The target was a glutaredoxin domain-containing protein from Pentapetalae: MDRVAKLASQKAVVIFSKSSCCMCHAIKRLFYEQGVSPAIYELDEDARGKEMEWALTRLGCKPPVPAVFIGGKFVGSANTILTLQLNGSLKNLLKNAGAIWL

The starting binder was an antibody Fv: VH: QVQLLESGGKLVKPGGSLRLSCAASGFTFSNYSMIWIRQAPGKGLEWISYIGVLENRTIYADSLMGRFTISRDNAKNSLYLQMNSLRTEDTAVYYCAREELVVSSSGHLYAELDHWGQGTLVTVSS VL: DIVMTQSPLSLPVTPGEPASISCRSSQSLELSEGVYYLEWYLQKPGQSPQLLIYLASNRASGVPDRFSGSGSGTDFTLKISRVEAEDAGVYYCMQTYELPDTFGGGTKVEIK

The site centred on the target helix bearing Glu51, Trp54, Arg58 and Leu59, together with its flanking loops, the N-terminus and Phe74 on a nearby strand. Antibody residues carry the prefix H: (heavy) or L: (light) and are numbered sequentially along each chain; target residues have no prefix. All structures and outcomes were computed predictions, not laboratory measurements.

## Variant 1

H:Tyr110→Phe removed a hydroxyl from a CDR-H3 residue that only grazed Trp54. Predicted affinity was about the same, and the starting design stayed. Phenylalanine was equally peripheral, suggesting that the hydroxyl contributed little.

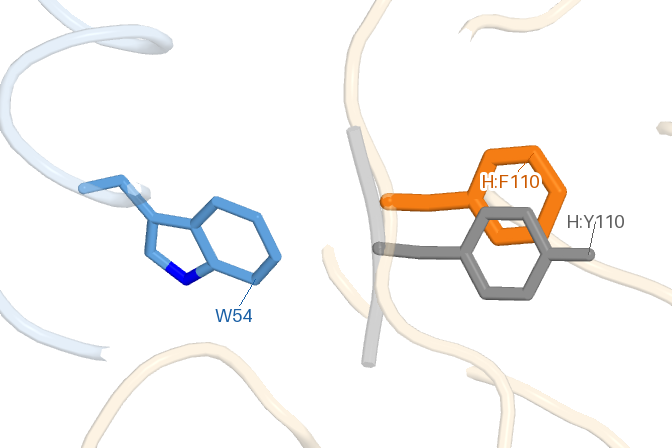
H:Tyr110→Phe beside Trp54, with the old side chain gray, the new one orange and the target blue. Only one of the repeated predictions is pictured each time, with dashes for its possible hydrogen bonds; the discussion ignores those that don't recur across predictions.

## Variant 2

H:Glu55→Thr/H:Arg57→His/H:Leu109→Ile altered two loops. In CDR-H2, the glutamate had touched Phe74 and hydrogen-bonded to Thr80, while the arginine lay against Gly60 and the similarly charged Lys62. In CDR-H3, the leucine had contacted Glu51 and Trp54.

Predicted affinity rose, making this the best design so far. H:Thr55 still touched Phe74 and hydrogen-bonded to the Gly60 backbone, H:His57 met Gly60 and Lys62 without a full positive charge, and H:Ile109 rested against Glu51 and Met52. The new hydrogen bond may have helped, but the three contributions could not be separated.

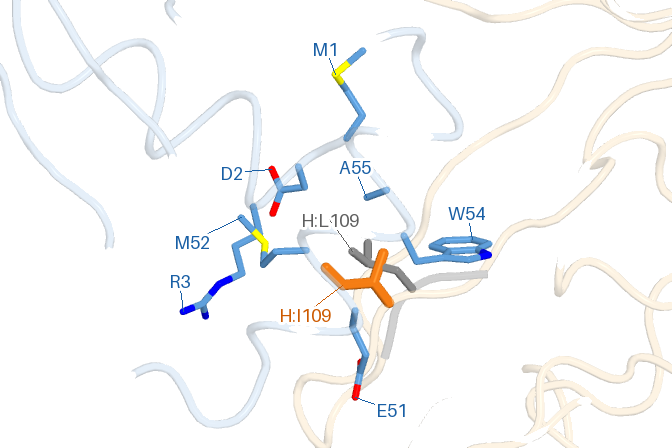
H:Leu109→Ile with Glu51, Met52, Trp54, Ala55 and the target's N-terminus.

## Variant 3

H:His57→Val replaced the ring lying against Gly60 and Lys62. The predicted effect was neutral, so histidine was retained. Valine reached only Gly60, which suggested that the Lys62 contact was dispensable or offset by shifts elsewhere.

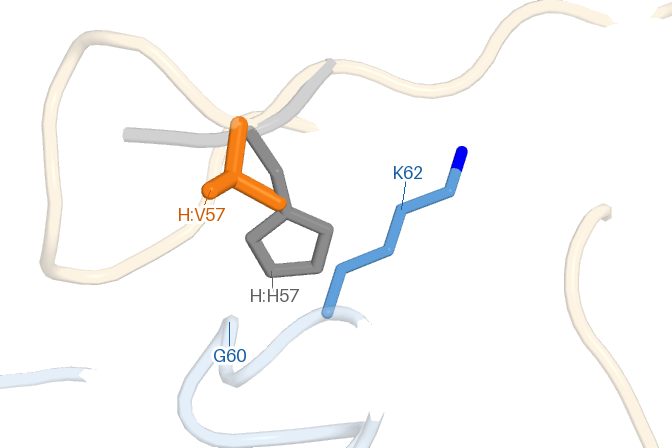
H:His57→Val near Gly60 and Lys62, with the old binder overlaid on the new pose.

## Variant 4

H:Val103→Glu put an acid at a CDR-H3 position that had touched Asp2. Predicted binding was stronger, and the substitution was carried forward. Glutamate contacted Asp2 and Arg3, hydrogen-bonded to the Arg3 backbone and formed a salt bridge with Lys6. Nearby, H:Leu101 gained a backbone hydrogen bond with Asp2. The carboxylate probably engaged polar partners that valine could not use.

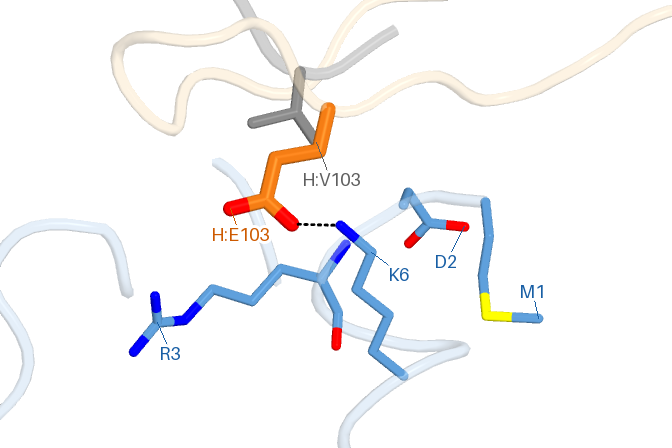
H:Val103→Glu with Met1, Asp2, Arg3 and Lys6.

## Variant 5

L:Asp101→Trp exchanged a CDR-L3 acid, salt-bridged to Arg58, for an aromatic residue. Predicted affinity fell sharply, and aspartate stayed. Tryptophan lay against Arg58, but the salt bridge was gone. Although aromatic rings can pair well with arginine, this one apparently could not replace a compact countercharge.

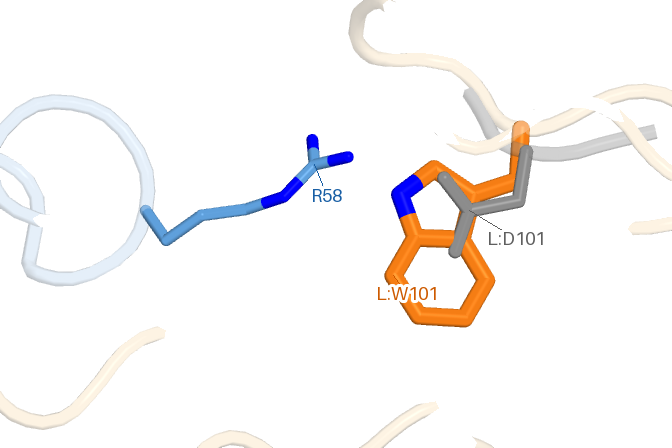
L:Asp101→Trp beside Arg58.

## Variant 6

H:His57→Arg restored the starting residue. In the best design so far, histidine touched Gly60 and hydrogen-bonded to the backbones of Arg58 and Gly60. Predicted binding hardly changed, and histidine remained. Arginine again contacted Gly60 and brought its charge near Lys62, so relief of that repulsion was unlikely to explain variant 2.

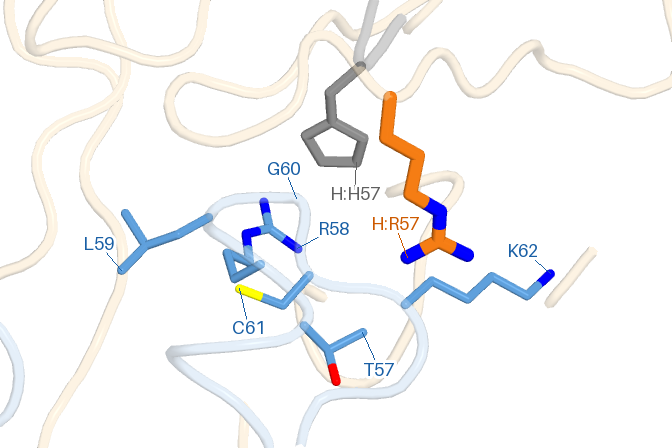
H:His57→Arg along the target stretch from Thr57 to Lys62.

## Variant 7

L:Leu99→Tyr changed a CDR-L3 residue resting against Arg58. Predicted affinity held level, and the variant was set aside. Tyrosine preserved the contact and added a hydrogen bond to Arg58. Meanwhile, CDR-H3 lost hydrogen bonds to Met1 and Asp2, so any local gain may have been cancelled.

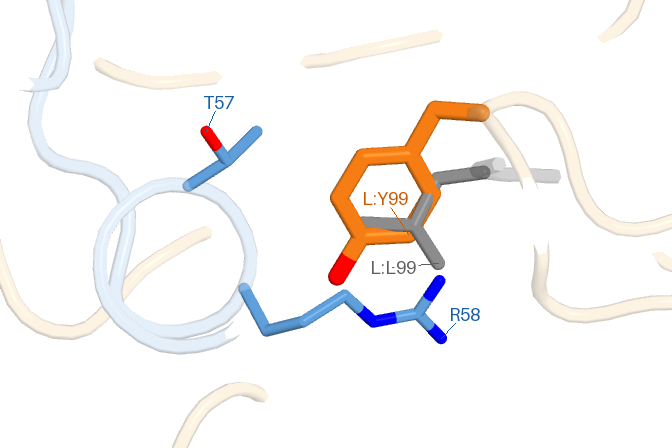
L:Leu99→Tyr with Thr57 and Arg58.

## Variant 8

H:Leu101→Pro replaced a CDR-H3 residue that touched Asp2, Trp54 and Ala55 and shared a backbone hydrogen bond with Asp2. The predicted effect was strongly negative, so leucine was kept. The antibody adopted a different pose, in which proline touched Glu51 and Trp54 and its backbone hydrogen-bonded to Lys50. Proline lacks an amide hydrogen and restricts the backbone, so it probably distorted the loop as well as removing leucine's hydrophobic reach.

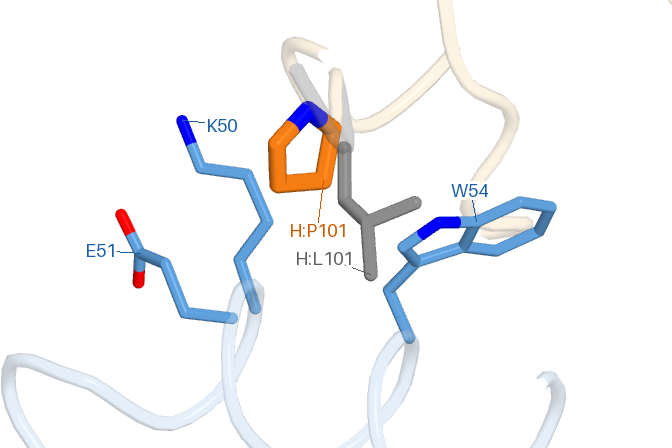
H:Leu101→Pro near Lys50, Glu51 and Trp54, with the old binder overlaid on the new pose.

## Variant 9

H:Glu103→Asp shortened the acid that engaged Asp2, Arg3 and Lys6. There was little change in predicted affinity, and glutamate stayed. Aspartate reproduced the contacts, including the salt bridge, suggesting that charge mattered more than length.

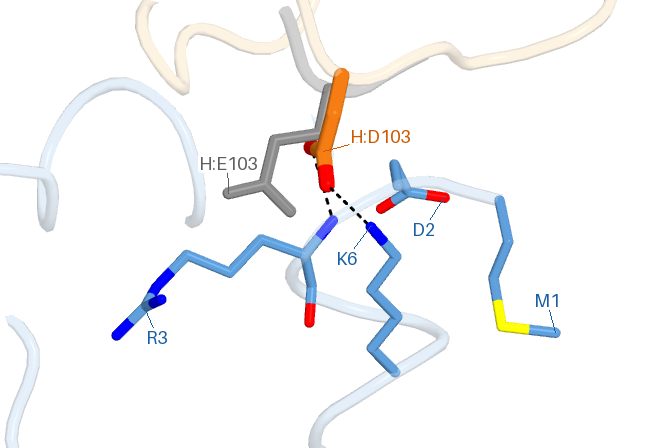
H:Glu103→Asp with Met1, Asp2, Arg3 and Lys6.

## Variant 10

H:Tyr110→Phe recurred in the current background, where tyrosine still only brushed Trp54. Predicted binding was comparable, and tyrosine was retained. Phenylalanine made no closer approach, consistent with a minor role for this position at the interface.

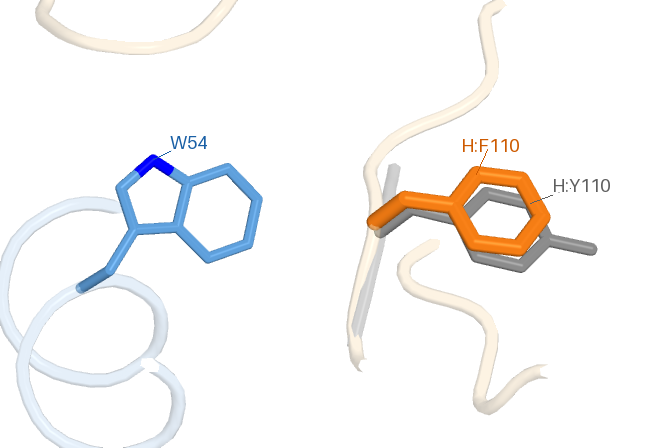
H:Tyr110→Phe next to Trp54.

## Variant 11

H:Gly52→Ala added a methyl group at a CDR-H2 position with no consistent target contact. The predicted effect was positive, and this became the best design so far. Alanine touched Leu59, as did H:Val53 and H:Leu54, the latter also gaining a backbone hydrogen bond with it. The methyl probably filled a small gap and settled the loop against Leu59, outweighing hydrogen bonds lost at Met1 and Asp2.

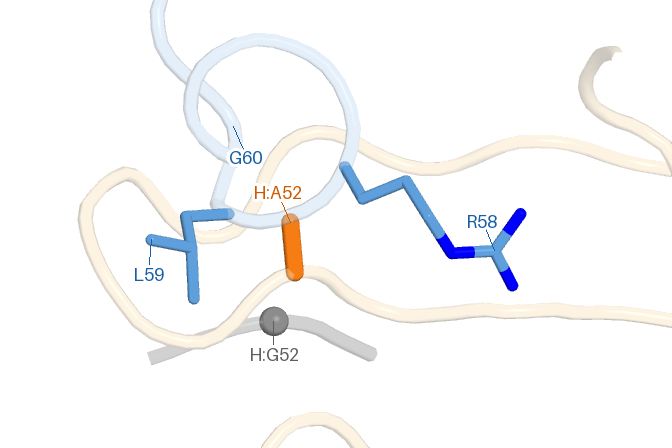
H:Gly52→Ala with Arg58, Leu59 and Gly60.

## Variant 12

H:Ile109→Leu reverted a residue that touched Asp2, Arg3, Met52, Trp54 and Ala55 and hydrogen-bonded to Glu51 through its backbone. Predicted affinity barely moved, so isoleucine remained. Leucine kept that bond and lay against Asp2, Glu51, Met52 and Trp54. Either isomer seemed able to fill the space.

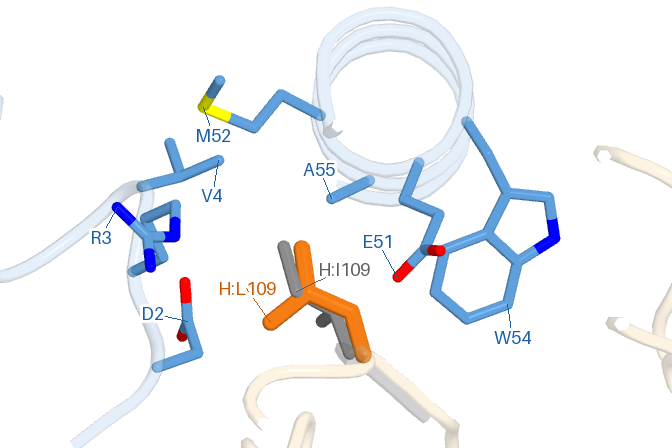
H:Ile109→Leu among Asp2, Arg3, Glu51, Met52, Trp54 and Ala55.

## Variant 13

H:Ala52→Ser/H:Thr55→Glu/L:Val35→Asn made three positions more polar. Alanine had touched Leu59, threonine had contacted Phe74 and hydrogen-bonded to the Gly60 backbone, and the CDR-L1 valine had scarcely reached Glu51.

Predicted binding was weaker, and none of the substitutions was kept. H:Glu55 hydrogen-bonded to Thr80 and L:Asn35 to Glu51, but threonine's contacts disappeared and H:Ser52 only skimmed the target. H:Leu54 lost contact with Leu59 and Phe69, and H:Leu101 with Leu59. Looser hydrophobic packing was a plausible cause, though no single substitution could be blamed.

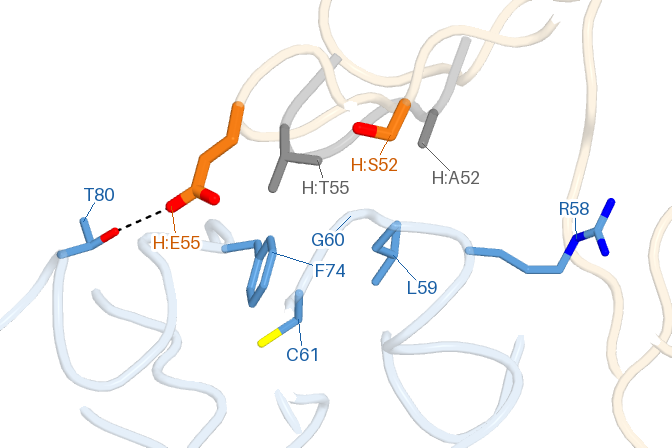
H:Ala52→Ser/H:Thr55→Glu with Arg58, Leu59, Gly60, Phe74 and Thr80.

## Variant 14

H:His108→Phe/L:Leu31→Ile/L:Ser32→Arg changed the residues around Glu51. Histidine had hydrogen-bonded to Arg48 and Glu51, leucine had touched Lys50, Glu51 and Trp54, and serine had grazed Lys50 and Glu51.

The net predicted effect was neutral, and the variant was dropped. H:Phe108 lost both hydrogen bonds and L:Ile31 touched only Lys50, whereas L:Arg32 formed a salt bridge with Glu51 and hydrogen-bonded to the Ala47 backbone. Gains and losses may have balanced.

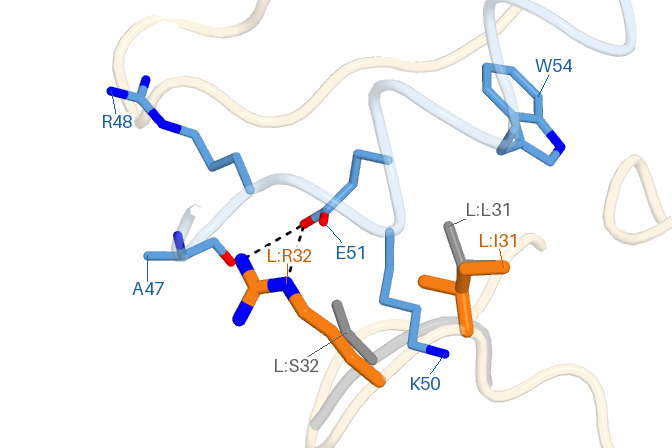
L:Leu31→Ile/L:Ser32→Arg with Ala47, Arg48, Lys50, Glu51 and Trp54.

## Variant 15

L:Val35→Asp introduced an acid where valine had made only glancing contact with Glu51. Predicted affinity was essentially unchanged, and valine stayed. Aspartate sat near the like charge of Glu51, and H:Gly107 lost its backbone hydrogen bond to Arg48. The contacts did not explain why this was tolerated.

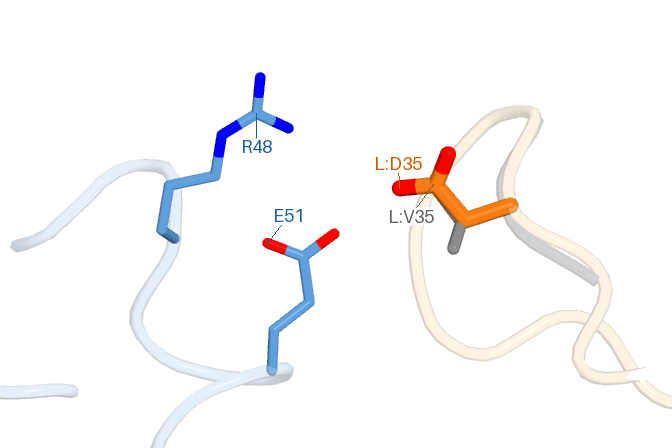
L:Val35→Asp near Arg48 and Glu51.

## Variant 16

L:Leu31→Ile, this time alone, reshaped the CDR-L1 side chain against Lys50, Glu51 and Trp54. Predicted binding was similar, so leucine was retained. Isoleucine still touched Lys50 and Trp54, which apparently sufficed without Glu51.

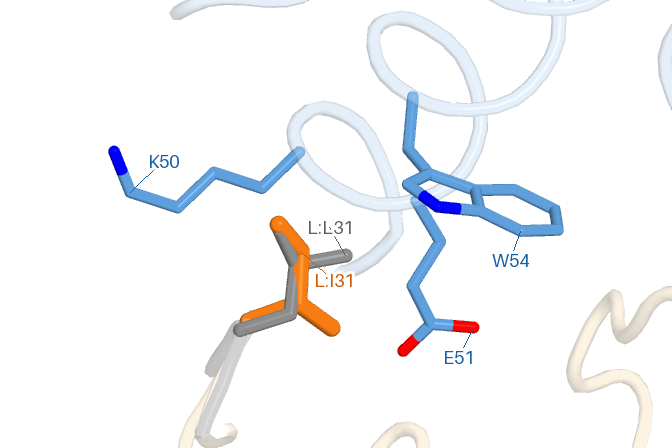
L:Leu31→Ile with Lys50, Glu51 and Trp54.

## Variant 17

H:Glu103→Asp was repeated with H:Ala52 present, where glutamate still engaged Asp2, Arg3 and Lys6. Predicted affinity held steady, and glutamate remained. Aspartate again preserved the Arg3 hydrogen bond and Lys6 salt bridge, so the two acids appeared interchangeable.

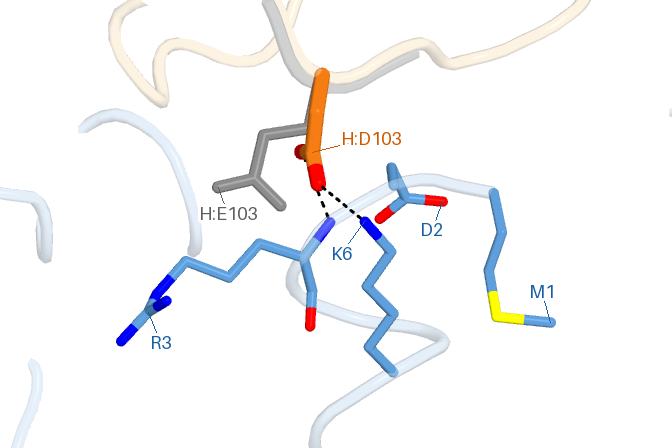
H:Glu103→Asp beside Met1, Asp2, Arg3 and Lys6.

## The final design

The overall best was variant 11: VH: QVQLLESGGKLVKPGGSLRLSCAASGFTFSNYSMIWIRQAPGKGLEWISYIAVLTNHTIYADSLMGRFTISRDNAKNSLYLQMNSLRTEDTAVYYCAREELVESSSGHIYAELDHWGQGTLVTVSS VL: DIVMTQSPLSLPVTPGEPASISCRSSQSLELSEGVYYLEWYLQKPGQSPQLLIYLASNRASGVPDRFSGSGSGTDFTLKISRVEAEDAGVYYCMQTYELPDTFGGGTKVEIK

It carried H:Gly52→Ala/H:Glu55→Thr/H:Arg57→His/H:Val103→Glu/H:Leu109→Ile. Its predicted binding was much stronger than that of the starting design, and its interface was modelled with confidence.

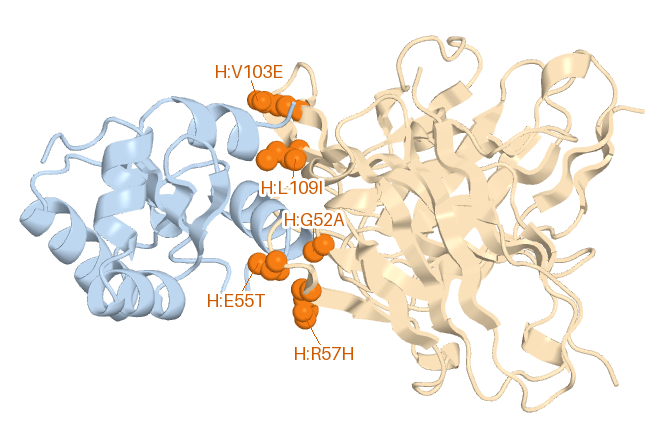
The final complex, with the target pale blue, the binder pale orange and side chains that differ from the start as orange spheres.

## What the predictions favored

The predictions favored acids facing two of the target's basic residues. Arg58 paired with H:Glu99, which was never varied, and with L:Asp101, while Lys6 accepted either glutamate or aspartate at H:103.

They also favored close hydrophobic packing along the helix. H:Leu101 and either isoleucine or leucine at H:109 covered Trp54, while the small H:Ala52 joined H:Val53 and H:Leu54 around Leu59. Threonine at H:55, bonded to the Gly60 backbone, looked preferable to glutamate, although it was never tested alone. H:57, H:110, L:31, L:35 and L:99 tolerated the single substitutions tried without benefiting from them.

The changes to avoid, by these predictions, were proline at H:101, a bulky aromatic in place of L:Asp101 and, more tentatively, polar substitutions that traded packing around Leu59 and Phe74 for peripheral hydrogen bonds.